# Editing a minibinder against a LuxR-type HTH protein

An isoleucine on an exposed β-strand lay at the center of this site, offering its backbone to a binder strand and its side chain to a binder helix. It belonged to the target, an HTH luxR-type domain-containing protein from Enterobacteriaceae. Nothing was measured in a lab: structures and outcomes alike were computed.

Target sequence: MQIDSLREENLCIIDIESFFSLQDIKHRVCNELTDSYSIIFVKGRGMLSKVLSSLEGISRTSSVTEFIRYIKEGRRYTVYHMLTIINYLRELRNLTHTEISLACALRRQKNITATSQLLHCSTKAVYQRVSAVAQKMNLRYGTQIQYFLYREYTIEELQQIDCMKHRPDTGIFQNNGPIPHL

Starting minibinder, 91 residues: MLIIRAAVNEEQAKEYYKELAKKKLTKDSPVELIVSEKNYEKSLKTFDDPKIKKIIKTFFKLAQEGGIIKIIVLQPGLKKALEKAKKLNKQ

The binder's third strand paired with target L11 and with I13, that central isoleucine. Its third helix rested against target V64, F67, I68 and I71. Each mutant was made from the running best and compared with it, and every edit refers to the binder.

## L62K and P76Q

The computed call on L62K with P76Q was: worse. Binder L62, in the third helix, had rested on target I68, I71 and K72, and loop residue P76 on target S18 and F19. The mutant could not be placed reliably, so its contacts were unknown. A charge facing two isoleucines was one plausible cost. The start remained the running best.

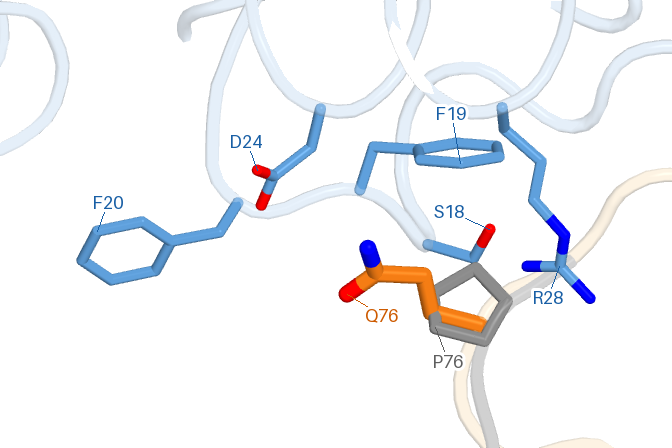
P76Q near target S18, F19 and R28, with the old side chain gray, the new one orange and target residues blue. These views use one predicted model apiece and draw its polar contacts as dashes; the text goes by what most predictions agree on, which may be fewer bonds.

## E65Y and I69Y

Predicted binding after E65Y and I69Y deteriorated. On the binder helix, E65 had formed a salt bridge with target K72, while I69, in the following loop, had bonded to the target R7 backbone and touched L11. Tyrosine could not supply glutamate's charge, but without a trustworthy model of the complex that explanation stayed tentative. Neither edit was kept.

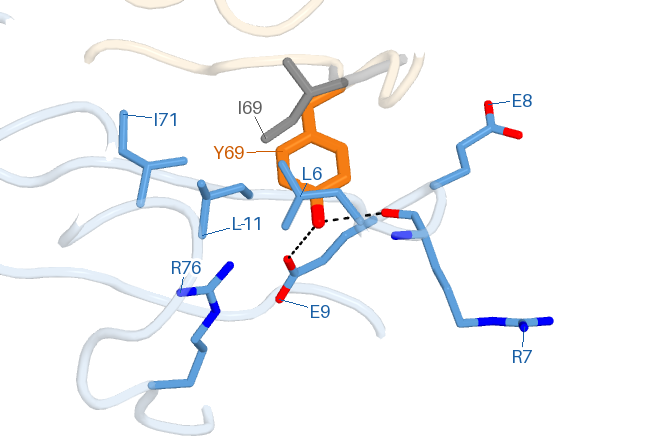
I69Y beside target R7, E8, E9 and L11.

## K51L and I72V

When K51L and I72V were modeled, the complex was greatly stabilized. Binder K51, on the helix, had touched target D15 but sat near the like charge of R60. Leucine contacted both and reached target V42 and F67, while binder D49 gained a salt bridge to R60. On the strand, V72 only grazed target I13, where isoleucine had paired with L11 and I13.

Trading repulsion for nonpolar packing seemed the likelier source of the gain, though the edits were not separated. Both were carried forward.

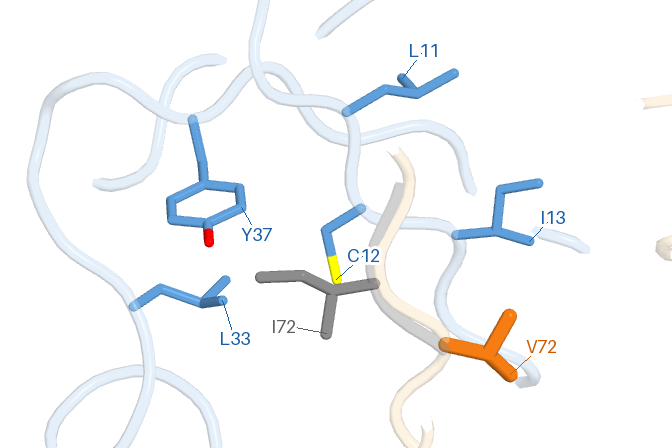
I72V among target L11, C12, I13 and Y37.

## D49K and G66Q

For this binder, the loop edits D49K and G66Q were predicted to hinder binding. Binder D49 had bridged to target R60, despite lying near acidic D15, whereas lysine found no lasting partner. Glutamine brushed target K72 from a position that had made no steady contact. The binder also shifted, so the lost bridge may have been only part of the cost. Both edits were dropped.

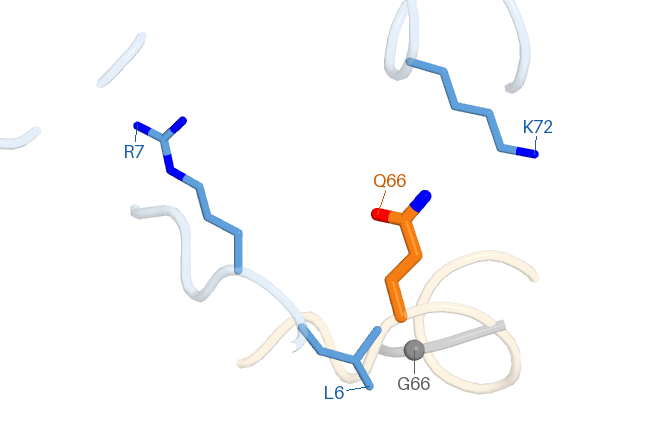
G66Q near target L6, R7 and K72.

## I55L and G67A

Edited by I55L and G67A, the binder was expected to bind more strongly. At helix position 55, leucine kept isoleucine's contact with target I13 and added F67. In the loop, alanine lightly touched target I3 and L6, where glycine had held nothing. Leucine branches farther from the backbone, which may have helped it span the target's strand and helix. This mutant became the running best.

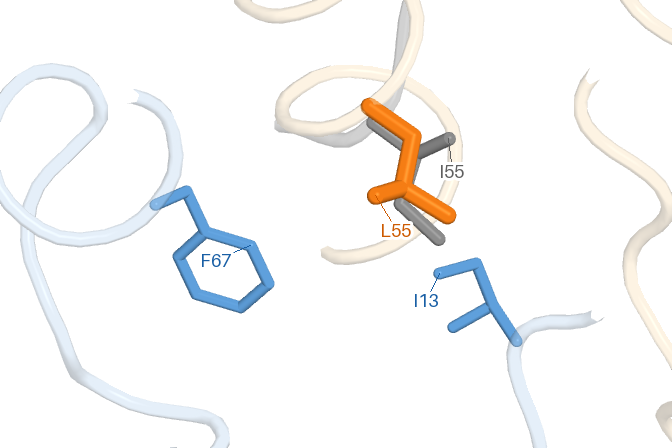
I55L with target I13 and F67.

## V72T and V73L

In silico, the affinity of the V72T and V73L mutant was on par with the running best. In that design, binder V72 paired with target L11 and I13 and lay against C12 and Y37. Threonine, similar in shape, did the same. Next along the strand, leucine turned a glancing touch on target I13 into packing, but several contacts from the preceding binder loop disappeared. The pair was not retained.

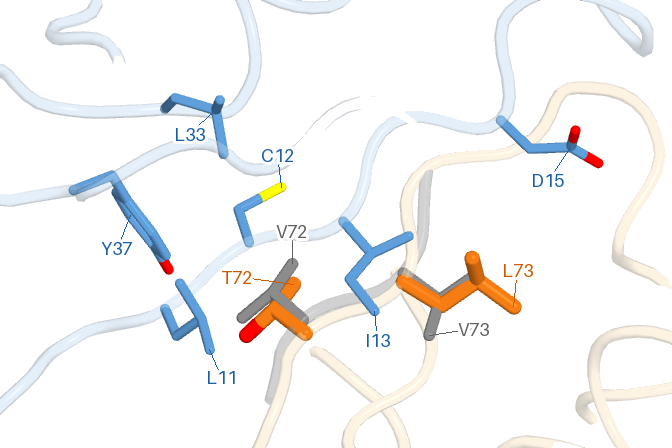
V72T and V73L alongside target L11, C12, I13 and Y37.

## V8K and V73L

For V8K with V73L, the predicted call was: no difference. Binder position 8, in a loop, had no steady hold on the target as either residue. L73 again settled against target I13, suggesting that this extra packing did not guarantee a gain. The running best stood.

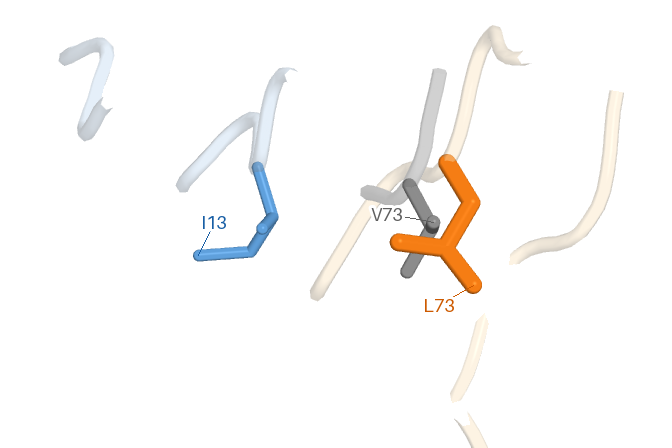
V73L next to target I13.

## L51I and K57W

Modeled binding weakened after the helix edits L51I and K57W. Binder L51 had contacted target D15, V42 and F67, whereas isoleucine reached D15 and R60. Tryptophan simply lay on target V64, as lysine had. The bridge from binder D49 to target R60 was also lost. Position 51 may have needed the proper shape as well as hydrophobicity. Neither edit went forward.

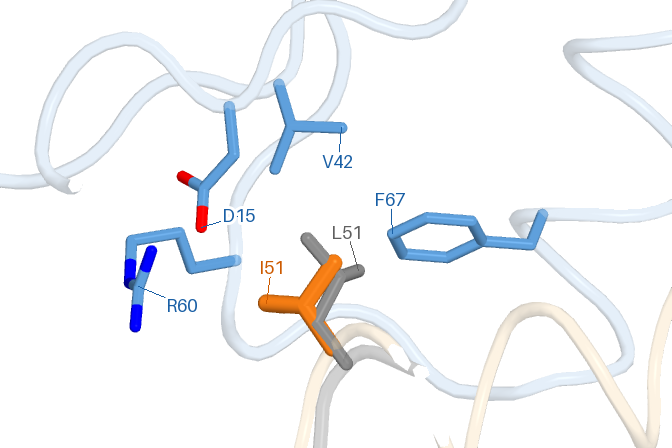
L51I among target D15, V42, R60 and F67.

## M1N and E65W

When M1N and E65W were modeled, the complex was destabilized. At the binder's N-terminus, asparagine kept methionine's contact with target E32 and added hydrogen bonds to R28 and E32. Tryptophan leaned on target I68 and K72 but gave up the salt bridge to K72. Both mutants with an aromatic at 65 had now fared worse, hinting that the charge mattered, though each carried a second edit. The pair was discarded.

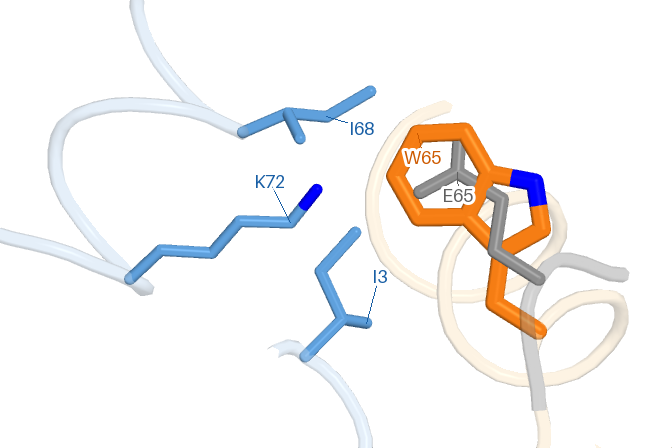
E65W near target I3, I68 and K72.

## I69K and P76Y

For this binder, I69K with P76Y was computed to be binding-neutral. Lysine lost isoleucine's contact with target L11, and neighboring binder K70 lost its backbone bonds to target E9 and L11. Tyrosine covered target S18 and F19, as proline had, and added a backbone hydrogen bond to S18. Changes in the two loops may have canceled. The running best was unchanged.

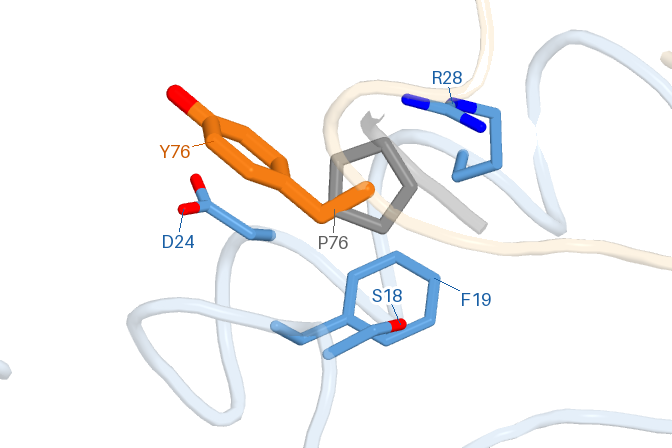
P76Y beside target S18, F19, D24 and R28.

## K54Y and K70R

With K54Y and K70R, the binder was expected to bind far less strongly. From the binder helix, K54 had hydrogen-bonded to the backbone of target R60 and S62 while lying on F67. Tyrosine touched V64 and F67 without those bonds, and binder L51 came away from target V42 and F67. R70 preserved the loop's backbone pairing, so suspicion fell mainly on losing the amino group at 54. Both edits were rejected.

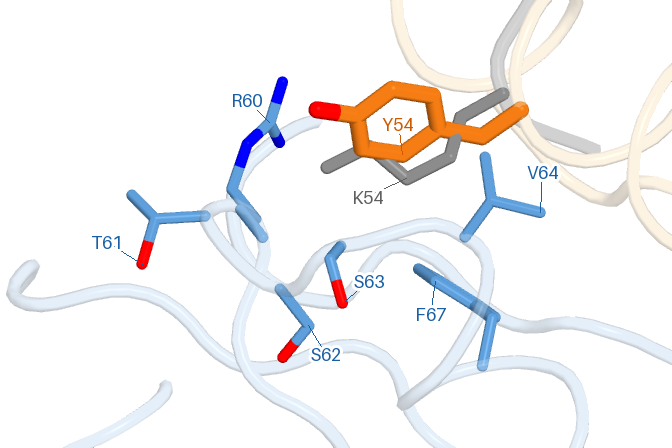
K54Y near target R60, S62, V64 and F67.

## F59S and V73L

In silico, the affinity of the F59S and V73L mutant improved over the running best. Binder F59, on the helix, had touched target L11, I13 and I71 in the starting design but had no steady contact by this stage, and serine had none either. L73 once more pressed on target I13, which valine had only skimmed.

Since V73L had appeared in two neutral mutants, F59S or the combination may have been responsible, but the contacts did not explain how. Both edits were kept, although the bridge from binder D49 to target R60 had gone.

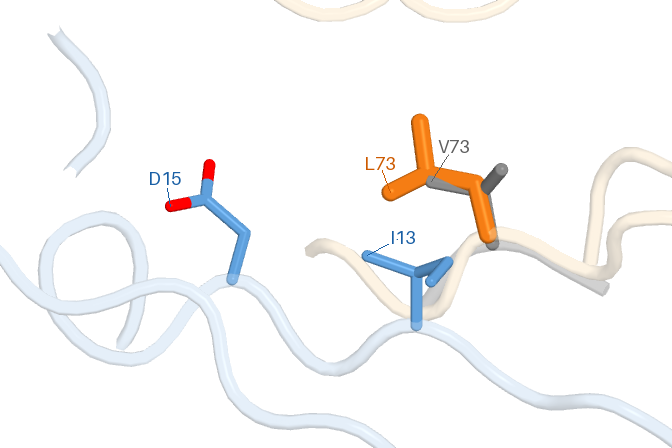
V73L with target I13 and D15.

## L74V and Q75Y

The modeled call on L74V with Q75Y was: worse. On the binder strand, L74 had nestled among target C12, I14, R28 and V29, its backbone bonded to I13 and D15. The shorter valine touched C12, R28 and E32 and lost that pairing. In the next loop, binder Q75 had hydrogen-bonded to target D15 and R28, whereas tyrosine lay on S18 and F19. Either loss could have loosened this end of the strand, and neither edit was kept.

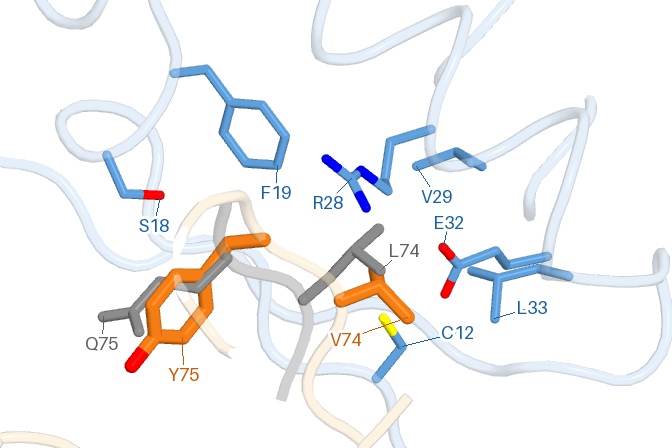
L74V and Q75Y among target C12, S18, F19, R28 and E32.

## G66F and Q75I

Predicted binding after G66F and Q75I deteriorated sharply. Phenylalanine reached target K72, where glycine had just brushed I3. Isoleucine touched target S18 but lost glutamine's hydrogen bonds. Backbone bonds from binder L74 to target D15 and from binder I68 to target E8 also vanished. This again suggested that target D15 suited a glutamine partner, though bulk at 66 may also have disturbed the loop. The running best stayed in place.

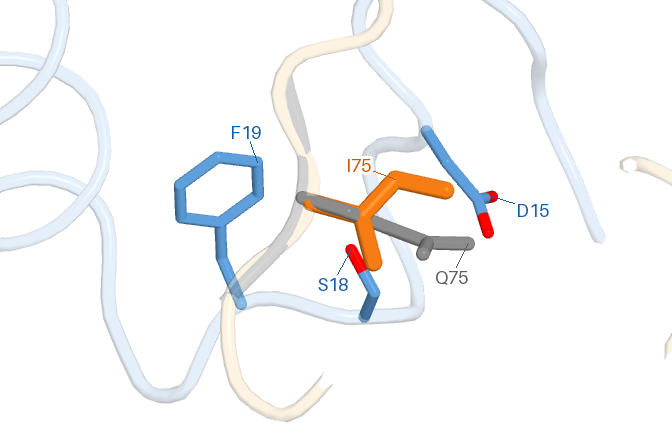
Q75I near target D15, S18 and F19.

## L62K and L74F

Modeling L62K with L74F left the complex strongly destabilized. Binder L62 had rested on target I68 and I71, but lysine scarcely reached I68, and binder E65 lost its bridge to target K72. Phenylalanine kept the strand pairing and contacted target C12, I14, V29, E32 and L33. L62K, present in a losing mutant for the second time, was the likelier cause, though it was never tested alone. Both edits were set aside.

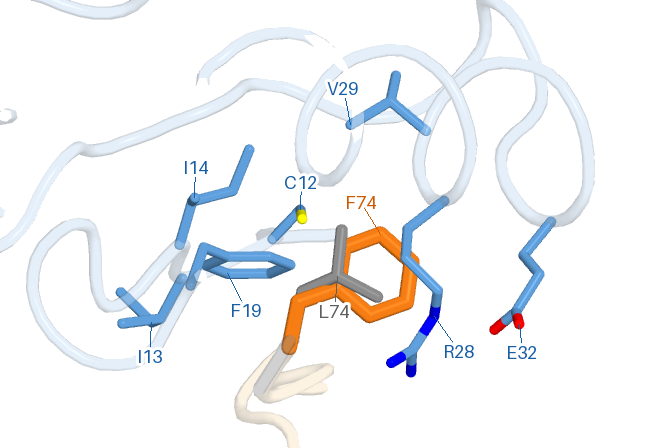
L74F among target C12, I14, V29 and E32.

## K54E and A67V

K54E with A67V was predicted to hinder binding. Glutamate bonded to the target V64 backbone and touched V64 and F67, but lost lysine's bonds to R60 and S62, plausibly because a carboxylate cannot donate hydrogen bonds to carbonyls. Valine lost alanine's contact with target L6, and adjacent binder I68 let go of target R7 and E8. Neither edit was adopted.

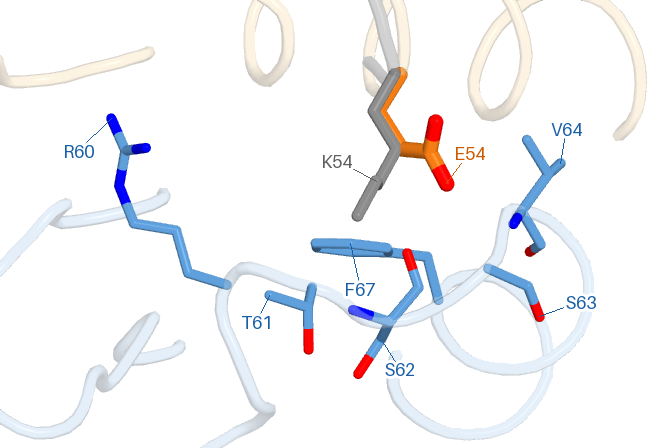
K54E beside target R60, S62, V64 and F67.

## L51F and I68K

Edited by L51F and I68K, the binder was expected to bind about as strongly as before. Phenylalanine kept leucine's contacts with target V42 and F67 and exchanged D15 for I13 and R60, so this patch apparently had room for a ring. In the loop, lysine bonded through its backbone to target E9, where isoleucine had paired with L6 and E8. The running best was retained.

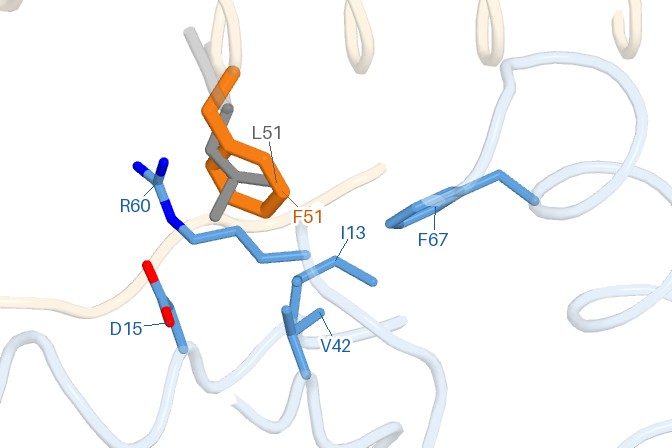
L51F among target I13, V42, R60 and F67.

## The overall best and what this target wanted

The overall best carried K51L, I55L, F59S, G67A, I72V and V73L. Its predicted binding was far better than the start's, and its interface was modeled with confidence.

Final sequence: MLIIRAAVNEEQAKEYYKELAKKKLTKDSPVELIVSEKNYEKSLKTFDDPLIKKLIKTSFKLAQEGAIIKIVLLQPGLKKALEKAKKLNKQ

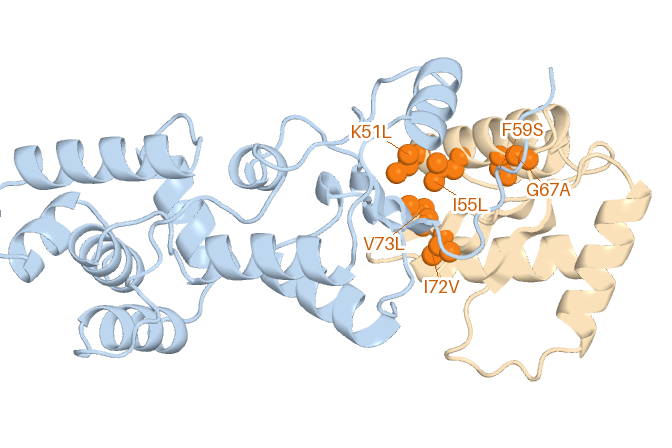
The whole final complex, with the target pale blue, the binder pale orange and side chains that differ from the start as orange spheres.

Because edits came in pairs, preferences at single positions remained inferences. The predictions favored a binder strand paired with target L11, I13 and D15. Valine or threonine served at binder position 72, leucine at 73 covered target I13, and leucine at 74 sat among target C12, I14 and V29. Glutamine at 75 supplied hydrogen bonds to target D15 and R28, while the loop before the strand did best with small residues at 66 and 67.

On the binder helix, the predictions favored leucine or phenylalanine at 51 for target V42 and F67, leucine at 55 for target I13 and F67, and leucine at 62 for target I68 and I71. Position 59 needed no aromatic ring. Around this nonpolar core, they favored lysine at 54 to bond with the target backbone and glutamate at 65 to meet target K72. They argued against lysine at binder positions 49, 51 or 62, β-branched residues at 51 or 74, and trading the polar contacts of 54, 65 or 75 for hydrophobic bulk.